User: Which surface of the target does the binder cover?

Advisor: The target is dihydroneopterin aldolase from Hyphomicrobiaceae, and the binder covers a β-strand, the loop leading into it and part of a nearby helix. Every structure and outcome here is computed, not measured.

User: The target sequence is MITGNLLKDPQTSSGMTVAADKILVRGLSVDAFVGVHDFEHDKRQNLSIDIEITTVSDYARLVRETGRYISYGDAVKFVRDIAGSDRHIELVETWAEEIADFVLQNELVASVAVTVLKTEIFAEAAGVGITIERQSQ

The starting minibinder is SREEKRREILKKYSEKLKKIGAVMEVDKNGKLTFTARLRDDDESEDDRRRQWKRMLALVFQLSEELRAVQ

This is the structural model for those sequences.
Amino acid sequence: MITGNLLKDPQTSSGMTVAADKILVRGLSVDAFVGVHDFEHDKRQNLSIDIEITTVSDYARLVRETGRYISYGDAVKFVRDIAGSDRHIELVETWAEEIADFVLQNELVASVAVTVLKTEIFAEAAGVGITIERQSQ
Amino acid sequence: SREEKRREILKKYSEKLKKIGAVMEVDKNGKLTFTARLRDDDESEDDRRRQWKRMLALVFQLSEELRAVQ
Repeated sequence: MITGNLLKDPQTSSGMTVAADKILVRGLSVDAFVGVHDFEHDKRQNLSIDIEITTVSDYARLVRETGRYISYGDAVKFVRDIAGSDRHIELVETWAEEIADFVLQNELVASVAVTVLKTEIFAEAAGVGITIERQSQ
Repeated sequence: SREEKRREILKKYSEKLKKIGAVMEVDKNGKLTFTARLRDDDESEDDRRRQWKRMLALVFQLSEELRAVQ
């Protein structure tokens, strides 16, 4: 008998379709050329960057079966390469968008949230910035 | 009290920031962070620039009010 109970209960209780994992980079500190004002072009400013990656469902199984995985180290290297370059990025949003685009190239990523903070604007604050969230297509 | 005034100011600006799509949070060291939440990638660059400017204006005003109550 193929009833709604049978289809629901066996598939739900298997648990293999429930979980997505999170991969976190928190508080990555880099010095980079950022900001819209002319005086900001000659001096690197500190950025604090958080990256939260939500994996596709059943990530651990897919890693075991295929050997493919999400490298947070590659995301860190990507950020450091931009920061160490001569590029001047006017808006922290652009920073966040480029990081998200890089991370989303990996097929195992379902979504990514990126926070980019300028840490030196206010003595009272740890940082001021933006958070974006982007989904895989 | 000074602490009560500070809490009232923080609550006021937390609400103002929420209205423009921004968030004020307190870290483990008691320091404030301010982030604009960008969830819709269809928004224009001009809209993002205006949101950023509004958030900075609110943070400046907050800083001024906090300084006044020392």

How do they meet?

Advisor: In the model, the binder's second strand pairs with target residues A126 to T131 through backbone hydrogen bonds. Its second helix lies over the target's V128 and F122. Each variant is compared with the reference, the best design so far.

User: Does S63I in the binder weaken the predicted interaction?

Advisor: No, the modelled interaction tightens, and this becomes the reference. On the second helix, serine hydrogen-bonds to target E124, whereas isoleucine rests against both E124 and F122. Binder L56 also reaches F122. Covering that aromatic ring probably outweighs the lost hydrogen bond.

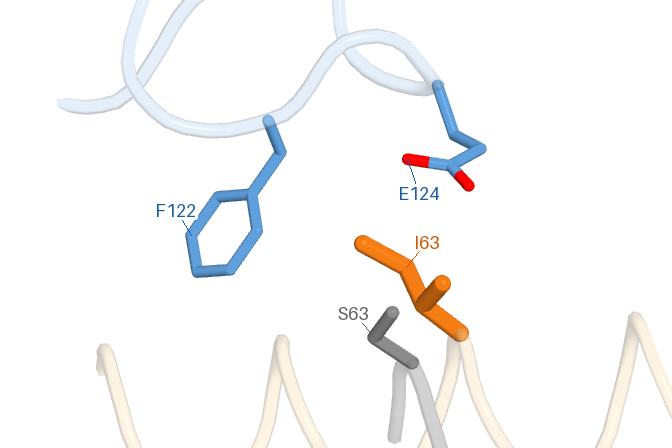
S63I beside target F122 and E124, with the old side chain gray, the new one orange and target residues blue. These views use one predicted model apiece and draw its polar contacts as dashes; the description keeps to bonds found in a majority of the models.

User: Describe the predicted binding consequence of R48L+F60L.

Advisor: None. Both helix positions keep their partners, 48 touching target E93 and 60 touching F122, so leucine seems an adequate substitute at each. The reference stays.

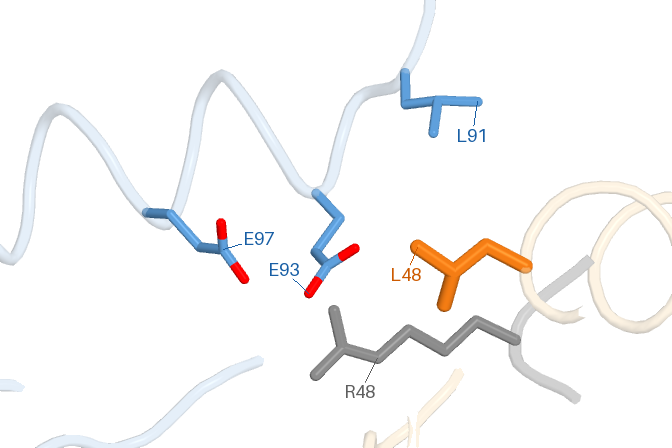
R48L with target L91, E93 and E97.

User: Is complex formation favoured or disfavoured by T35V+F60V?

Advisor: Favoured, in the prediction, and both changes carry forward. On the pairing strand, T35 touches target G129, while V35 meets T115, I130 and T131. V60 keeps the F122 contact, though binder L56 loses V128. Valine suits a strand and may fit better without threonine's hydroxyl, but neither change is tested alone.

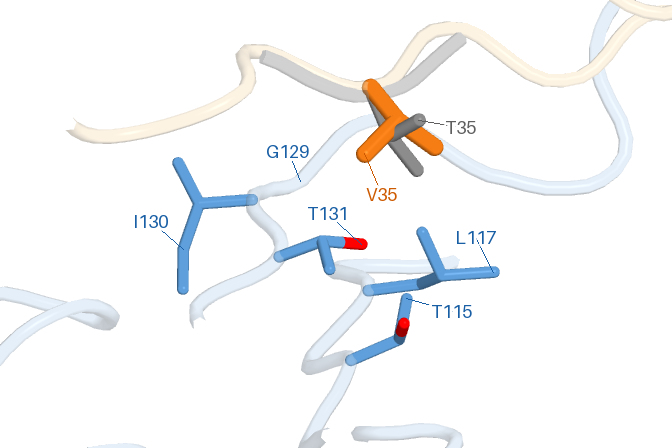
T35V with target T115, L117, G129, I130 and T131.

User: What's the binding verdict on M55V+I63G?

Advisor: Unfavourable: predicted binding is far weaker, so the reference stands. No reliable complex emerges. In the reference, M55 covers target V128, and I63 covers F122 and E124. Shrinking both probably strips hydrophobic contact, and glycine may also loosen the helix.

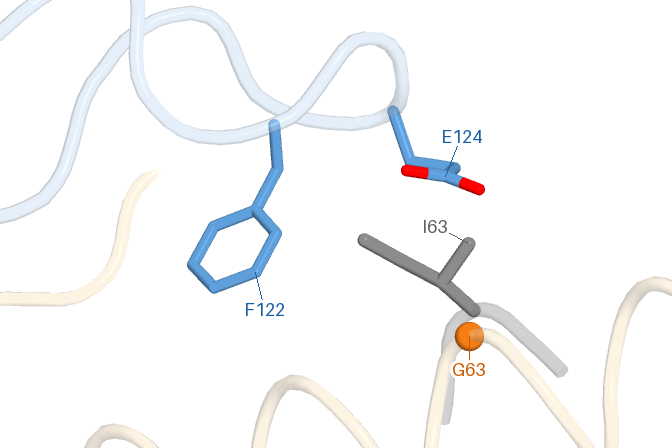
I63G with target F122 and E124.

User: True or false: L38I+D40E+L56M+V59A changes binding very little.

Advisor: False; predicted binding improves, giving a new reference. In the binder's loop, I38 keeps leucine's contacts with target E93, I130 and I132 and its backbone bond to T131, while E40 loses a faint touch on E133. On the helix, M56 adds V128 to its F122 contact, and A59 still meets F122. Binder L32 gains a backbone bond to E124 and contact with A125, while K31 leaves A126. No single change can take the credit.

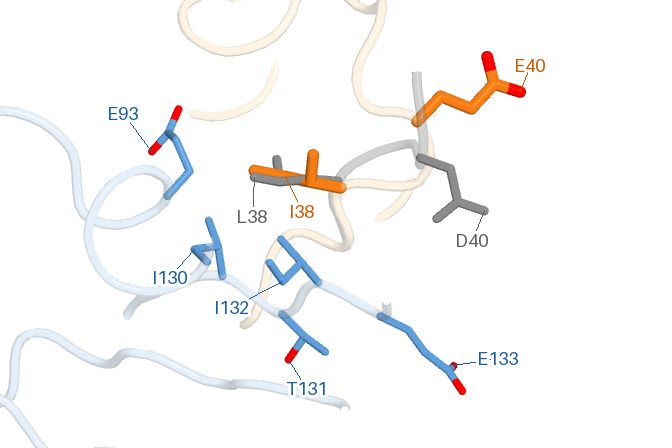
L38I and D40E with target E93, I130, T131, I132 and E133.

User: Should A59I be considered a gain-of-binding variant?

Advisor: No, it is predicted to be neutral and is not kept. Isoleucine reaches target V128 as well as F122, and binder M56 and K31 pick up I121 and A126. However, L32 loses its new contacts with E124 and A125, so gains and losses may cancel.

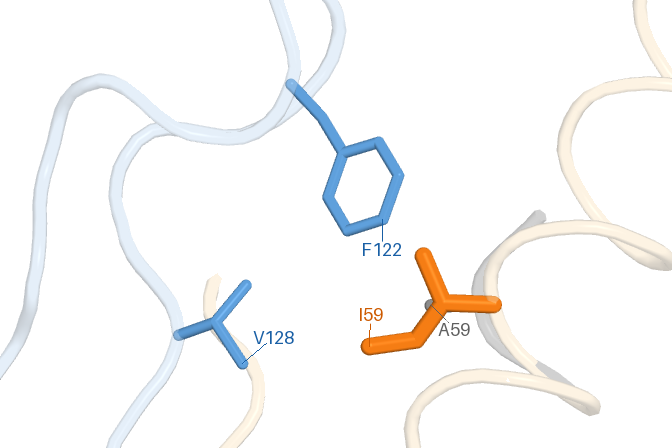
A59I with target F122 and V128.

User: Does D41I weaken the interaction?

Advisor: No, the computed interaction is essentially unaffected, and D41 stays. This loop aspartate forms a salt bridge with target R134 but also lies near the negative E97. Isoleucine makes no lasting contact, perhaps removing attraction and repulsion together.

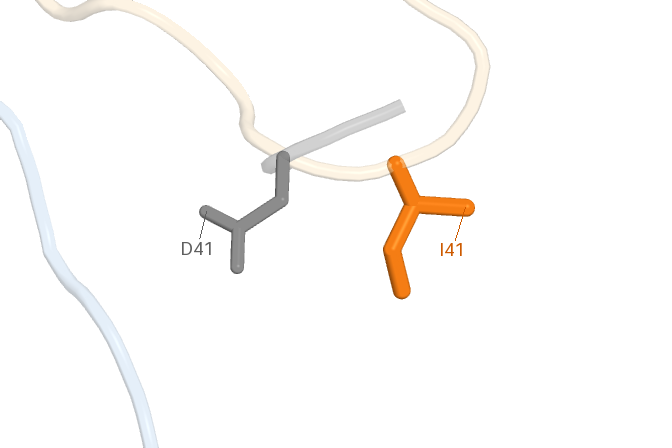
D41I, with the old binder laid onto the new pose and no target residue close enough to draw.

User: What is the predicted consequence of E25T+R48K?

Advisor: Improvement. This becomes the reference. On the helix, R48 leans against target E93, whereas K48 forms a salt bridge with E97. Position 25, on the first strand, stays clear of the target either way. The charge pair is a plausible cause, though removing the glutamate may contribute.

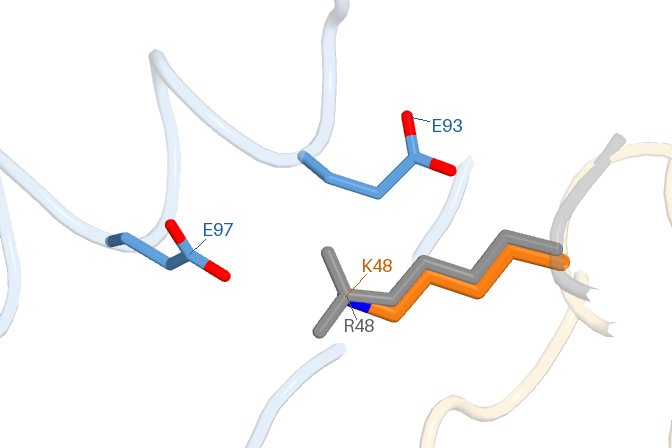
R48K with target E93 and E97.

User: Does K11R+K18E favour or disfavour complex formation?

Advisor: Neither; predicted formation is unaffected, and the reference holds. Both positions lie on the binder's first helix and make no consistent target contact before or after, which may explain why even a charge reversal passes unnoticed.

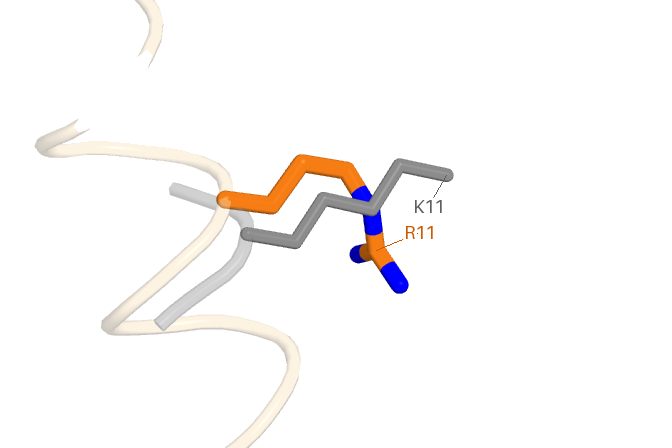
K11R, with no target residue near enough to show.

User: What's the verdict on L10I+V60K?

Advisor: Indifferent: no real change in predicted binding, so neither is adopted. Position 10 stays away from the target. K60 touches target F122 as valine does, presumably through the hydrocarbon part of its side chain.

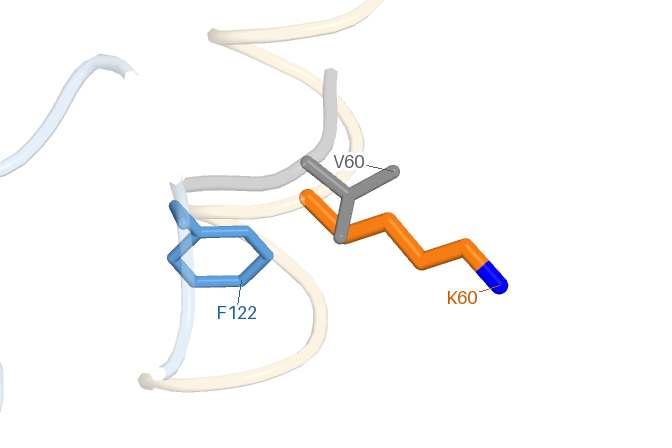
V60K with target F122.

User: True or false: L32E+F34W+I38S+I63V makes little difference to binding.

Advisor: False; predicted binding deteriorates sharply, and the variant is dropped. The model finds no dependable placement. In the reference, L32 and F34 pair with the target backbone and touch A125, F34 also covers V128, I38 meets I130 and I132, and I63 meets F122. Added charge, added bulk or lost hydrophobic surface could each be responsible.

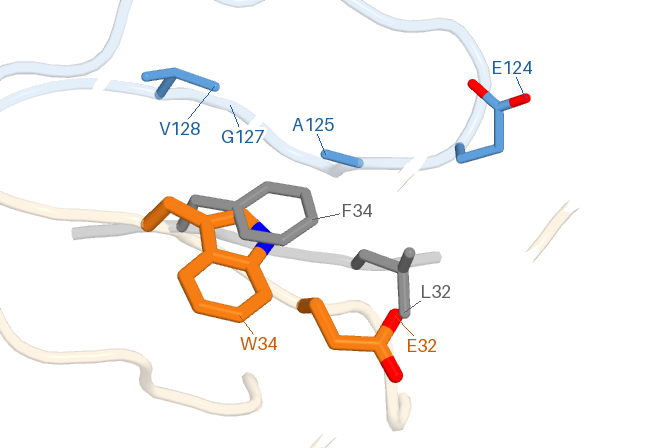
F34W and L32E with target E124, A125, G127 and V128.

User: Does M56W+V60E count as a gain-of-binding variant?

Advisor: No, it loses predicted binding and is set aside. M56 touches target F122, but W56 meets I121 and V128 instead. E60 still touches F122. Elsewhere, binder D41 loses its salt bridge to R134, and E45 comes near the like-charged E97. Tryptophan's bulk may unsettle the helix, or glutamate may suit this acidic target patch poorly.

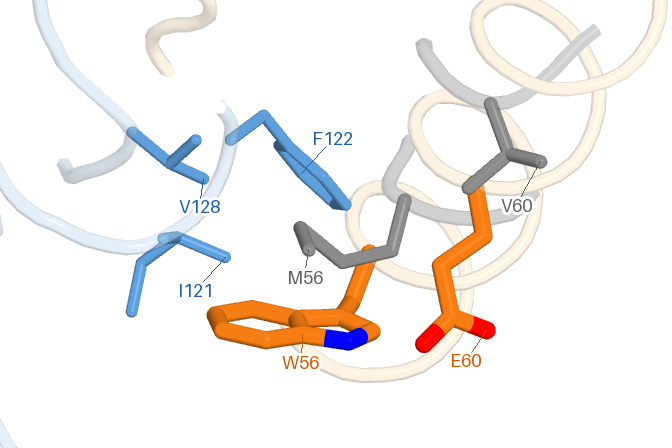
M56W and V60E with target I121, F122 and V128.

User: Does F34S weaken the interaction?

Advisor: Yes, the predicted interaction is much weaker, so F34 stays. Phenylalanine covers target A125 and V128 while its backbone bonds to G127 and G129. Serine touches only L117, and the binder shifts: K31 and L32 lose their hydrogen bonds to the target loop, while T33 and V35 form new ones around G127. The ring apparently holds the strands in register.

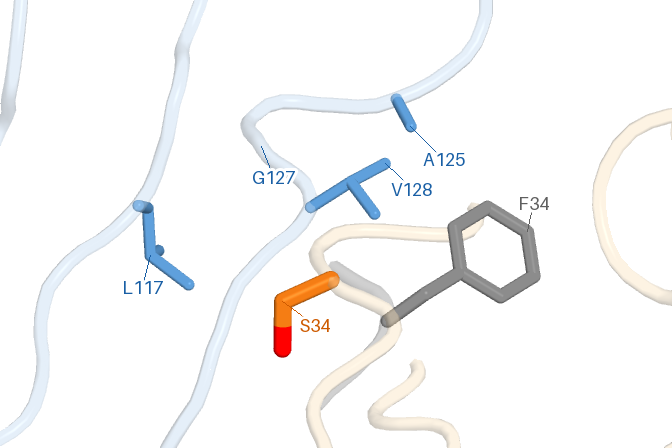
F34S with target L117, A125, G127 and V128.

User: Give a verdict on the predicted effect of T33N.

Advisor: Decline. It is a large one, and the reference stands. T33 rests against target L117, whereas asparagine hydrogen-bonds to the G127 backbone, and binder K31 regains A126. Threonine's branched side chain favours a strand and offers a methyl group to L117; the new bond seems a poor replacement.

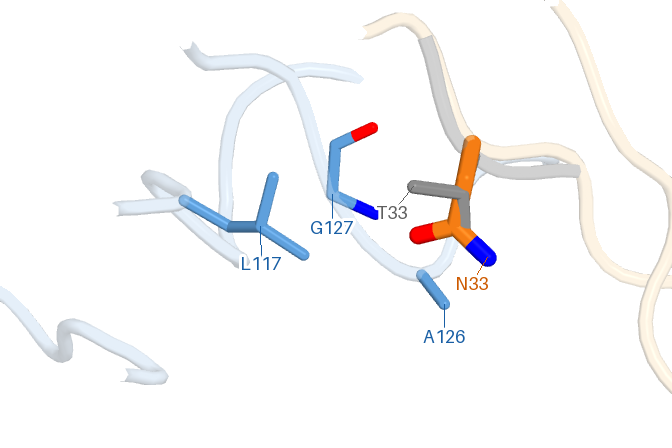
T33N with target L117, A126 and G127.

User: Is the complex favoured or disfavoured by S14A+K18E?

Advisor: Neither, according to the prediction, so the reference is unchanged. These first-helix positions lack any persistent contact with the target in either version.

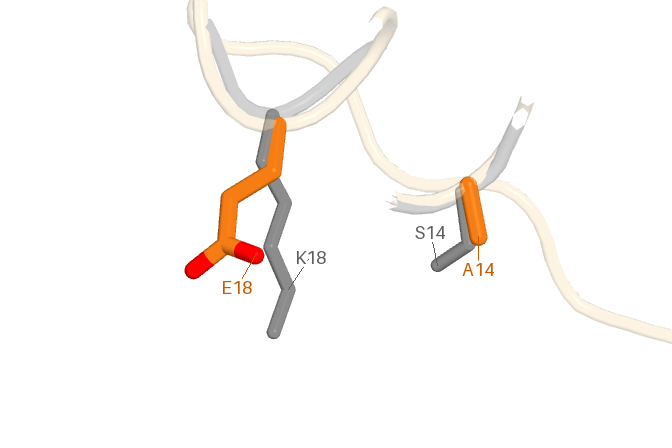
S14A and K18E, with no target residue within drawing range.

User: What's the binding verdict on V35Y?

Advisor: Unfavourable: weaker predicted binding, so V35 stays. Tyrosine keeps valine's contacts with target I130 and T131 and adds G129. Binder R49 gains a salt bridge to E90 and touches L91, and W52 reaches K118. These added contacts don't explain the decline; perhaps the large ring strains the strand pairing.

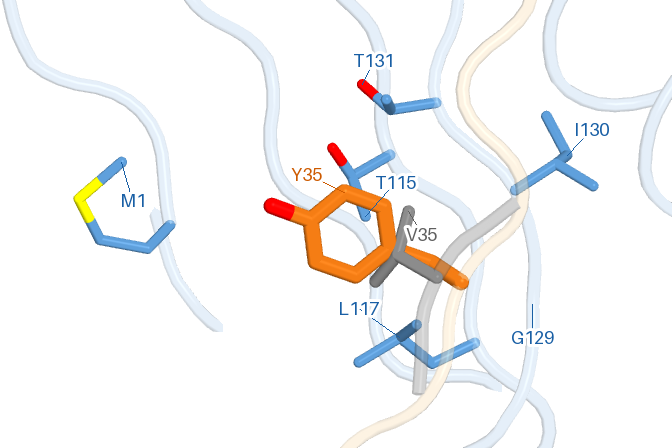
V35Y with target M1, T115, L117, G129, I130 and T131.

User: True or false: G30R+K31H+L32N+I38A changes binding very little.

Advisor: False; predicted binding falls steeply, and the reference remains. No trustworthy pose is found. In the reference, G30 grazes target E124, K31 bonds to the A123 backbone, L32 pairs with E124 and A126, and I38 covers I130 and I132. Both ends of the pairing strand change together, so the cause cannot be singled out.

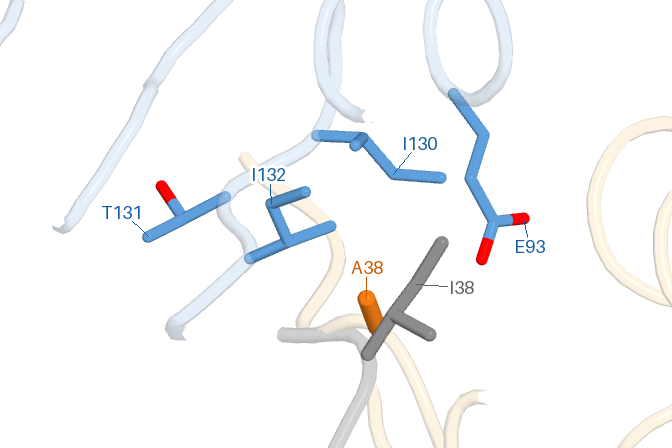
I38A with target E93, I130, T131 and I132.

User: Which design is best overall?

Advisor: The reference established by E25T+R48K, predicted to bind far better than the start. It carries E25T+T35V+L38I+D40E+R48K+L56M+V59A+F60V+S63I.

Its sequence is SREEKRREILKKYSEKLKKIGAVMTVDKNGKLTFVARIREDDESEDDKRRQWKRMMALAVQLIEELRAVQ

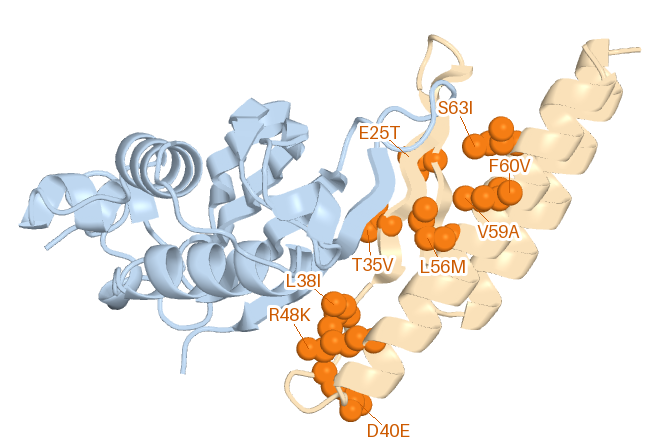
The final complex, with the target pale blue, the binder pale orange and side chains that differ from the start as orange spheres.

User: What does this target want from a binder?

Advisor: The predictions favour a strand paired with target E124 to T131 through binder positions 32, 34, 36 and 38. Single changes support phenylalanine at 34 against V128, threonine at 33 against L117, and compact valine over tyrosine at 35. Hydrophobic L32 and I38 also look useful, though they change only in combinations.

On the helix, the predictions favour hydrophobic cover for target F122, particularly isoleucine at 63, alongside M56, with W52 over V128 and I130. Positions 59 and 60 tolerate several side chains. At the edges, binder K48 and R67 complement target E97 and E124.

The changes to avoid are serine at 34, asparagine at 33, tyrosine at 35, the pairing of W56 with E60, and shrinking several hydrophobic contact residues at once.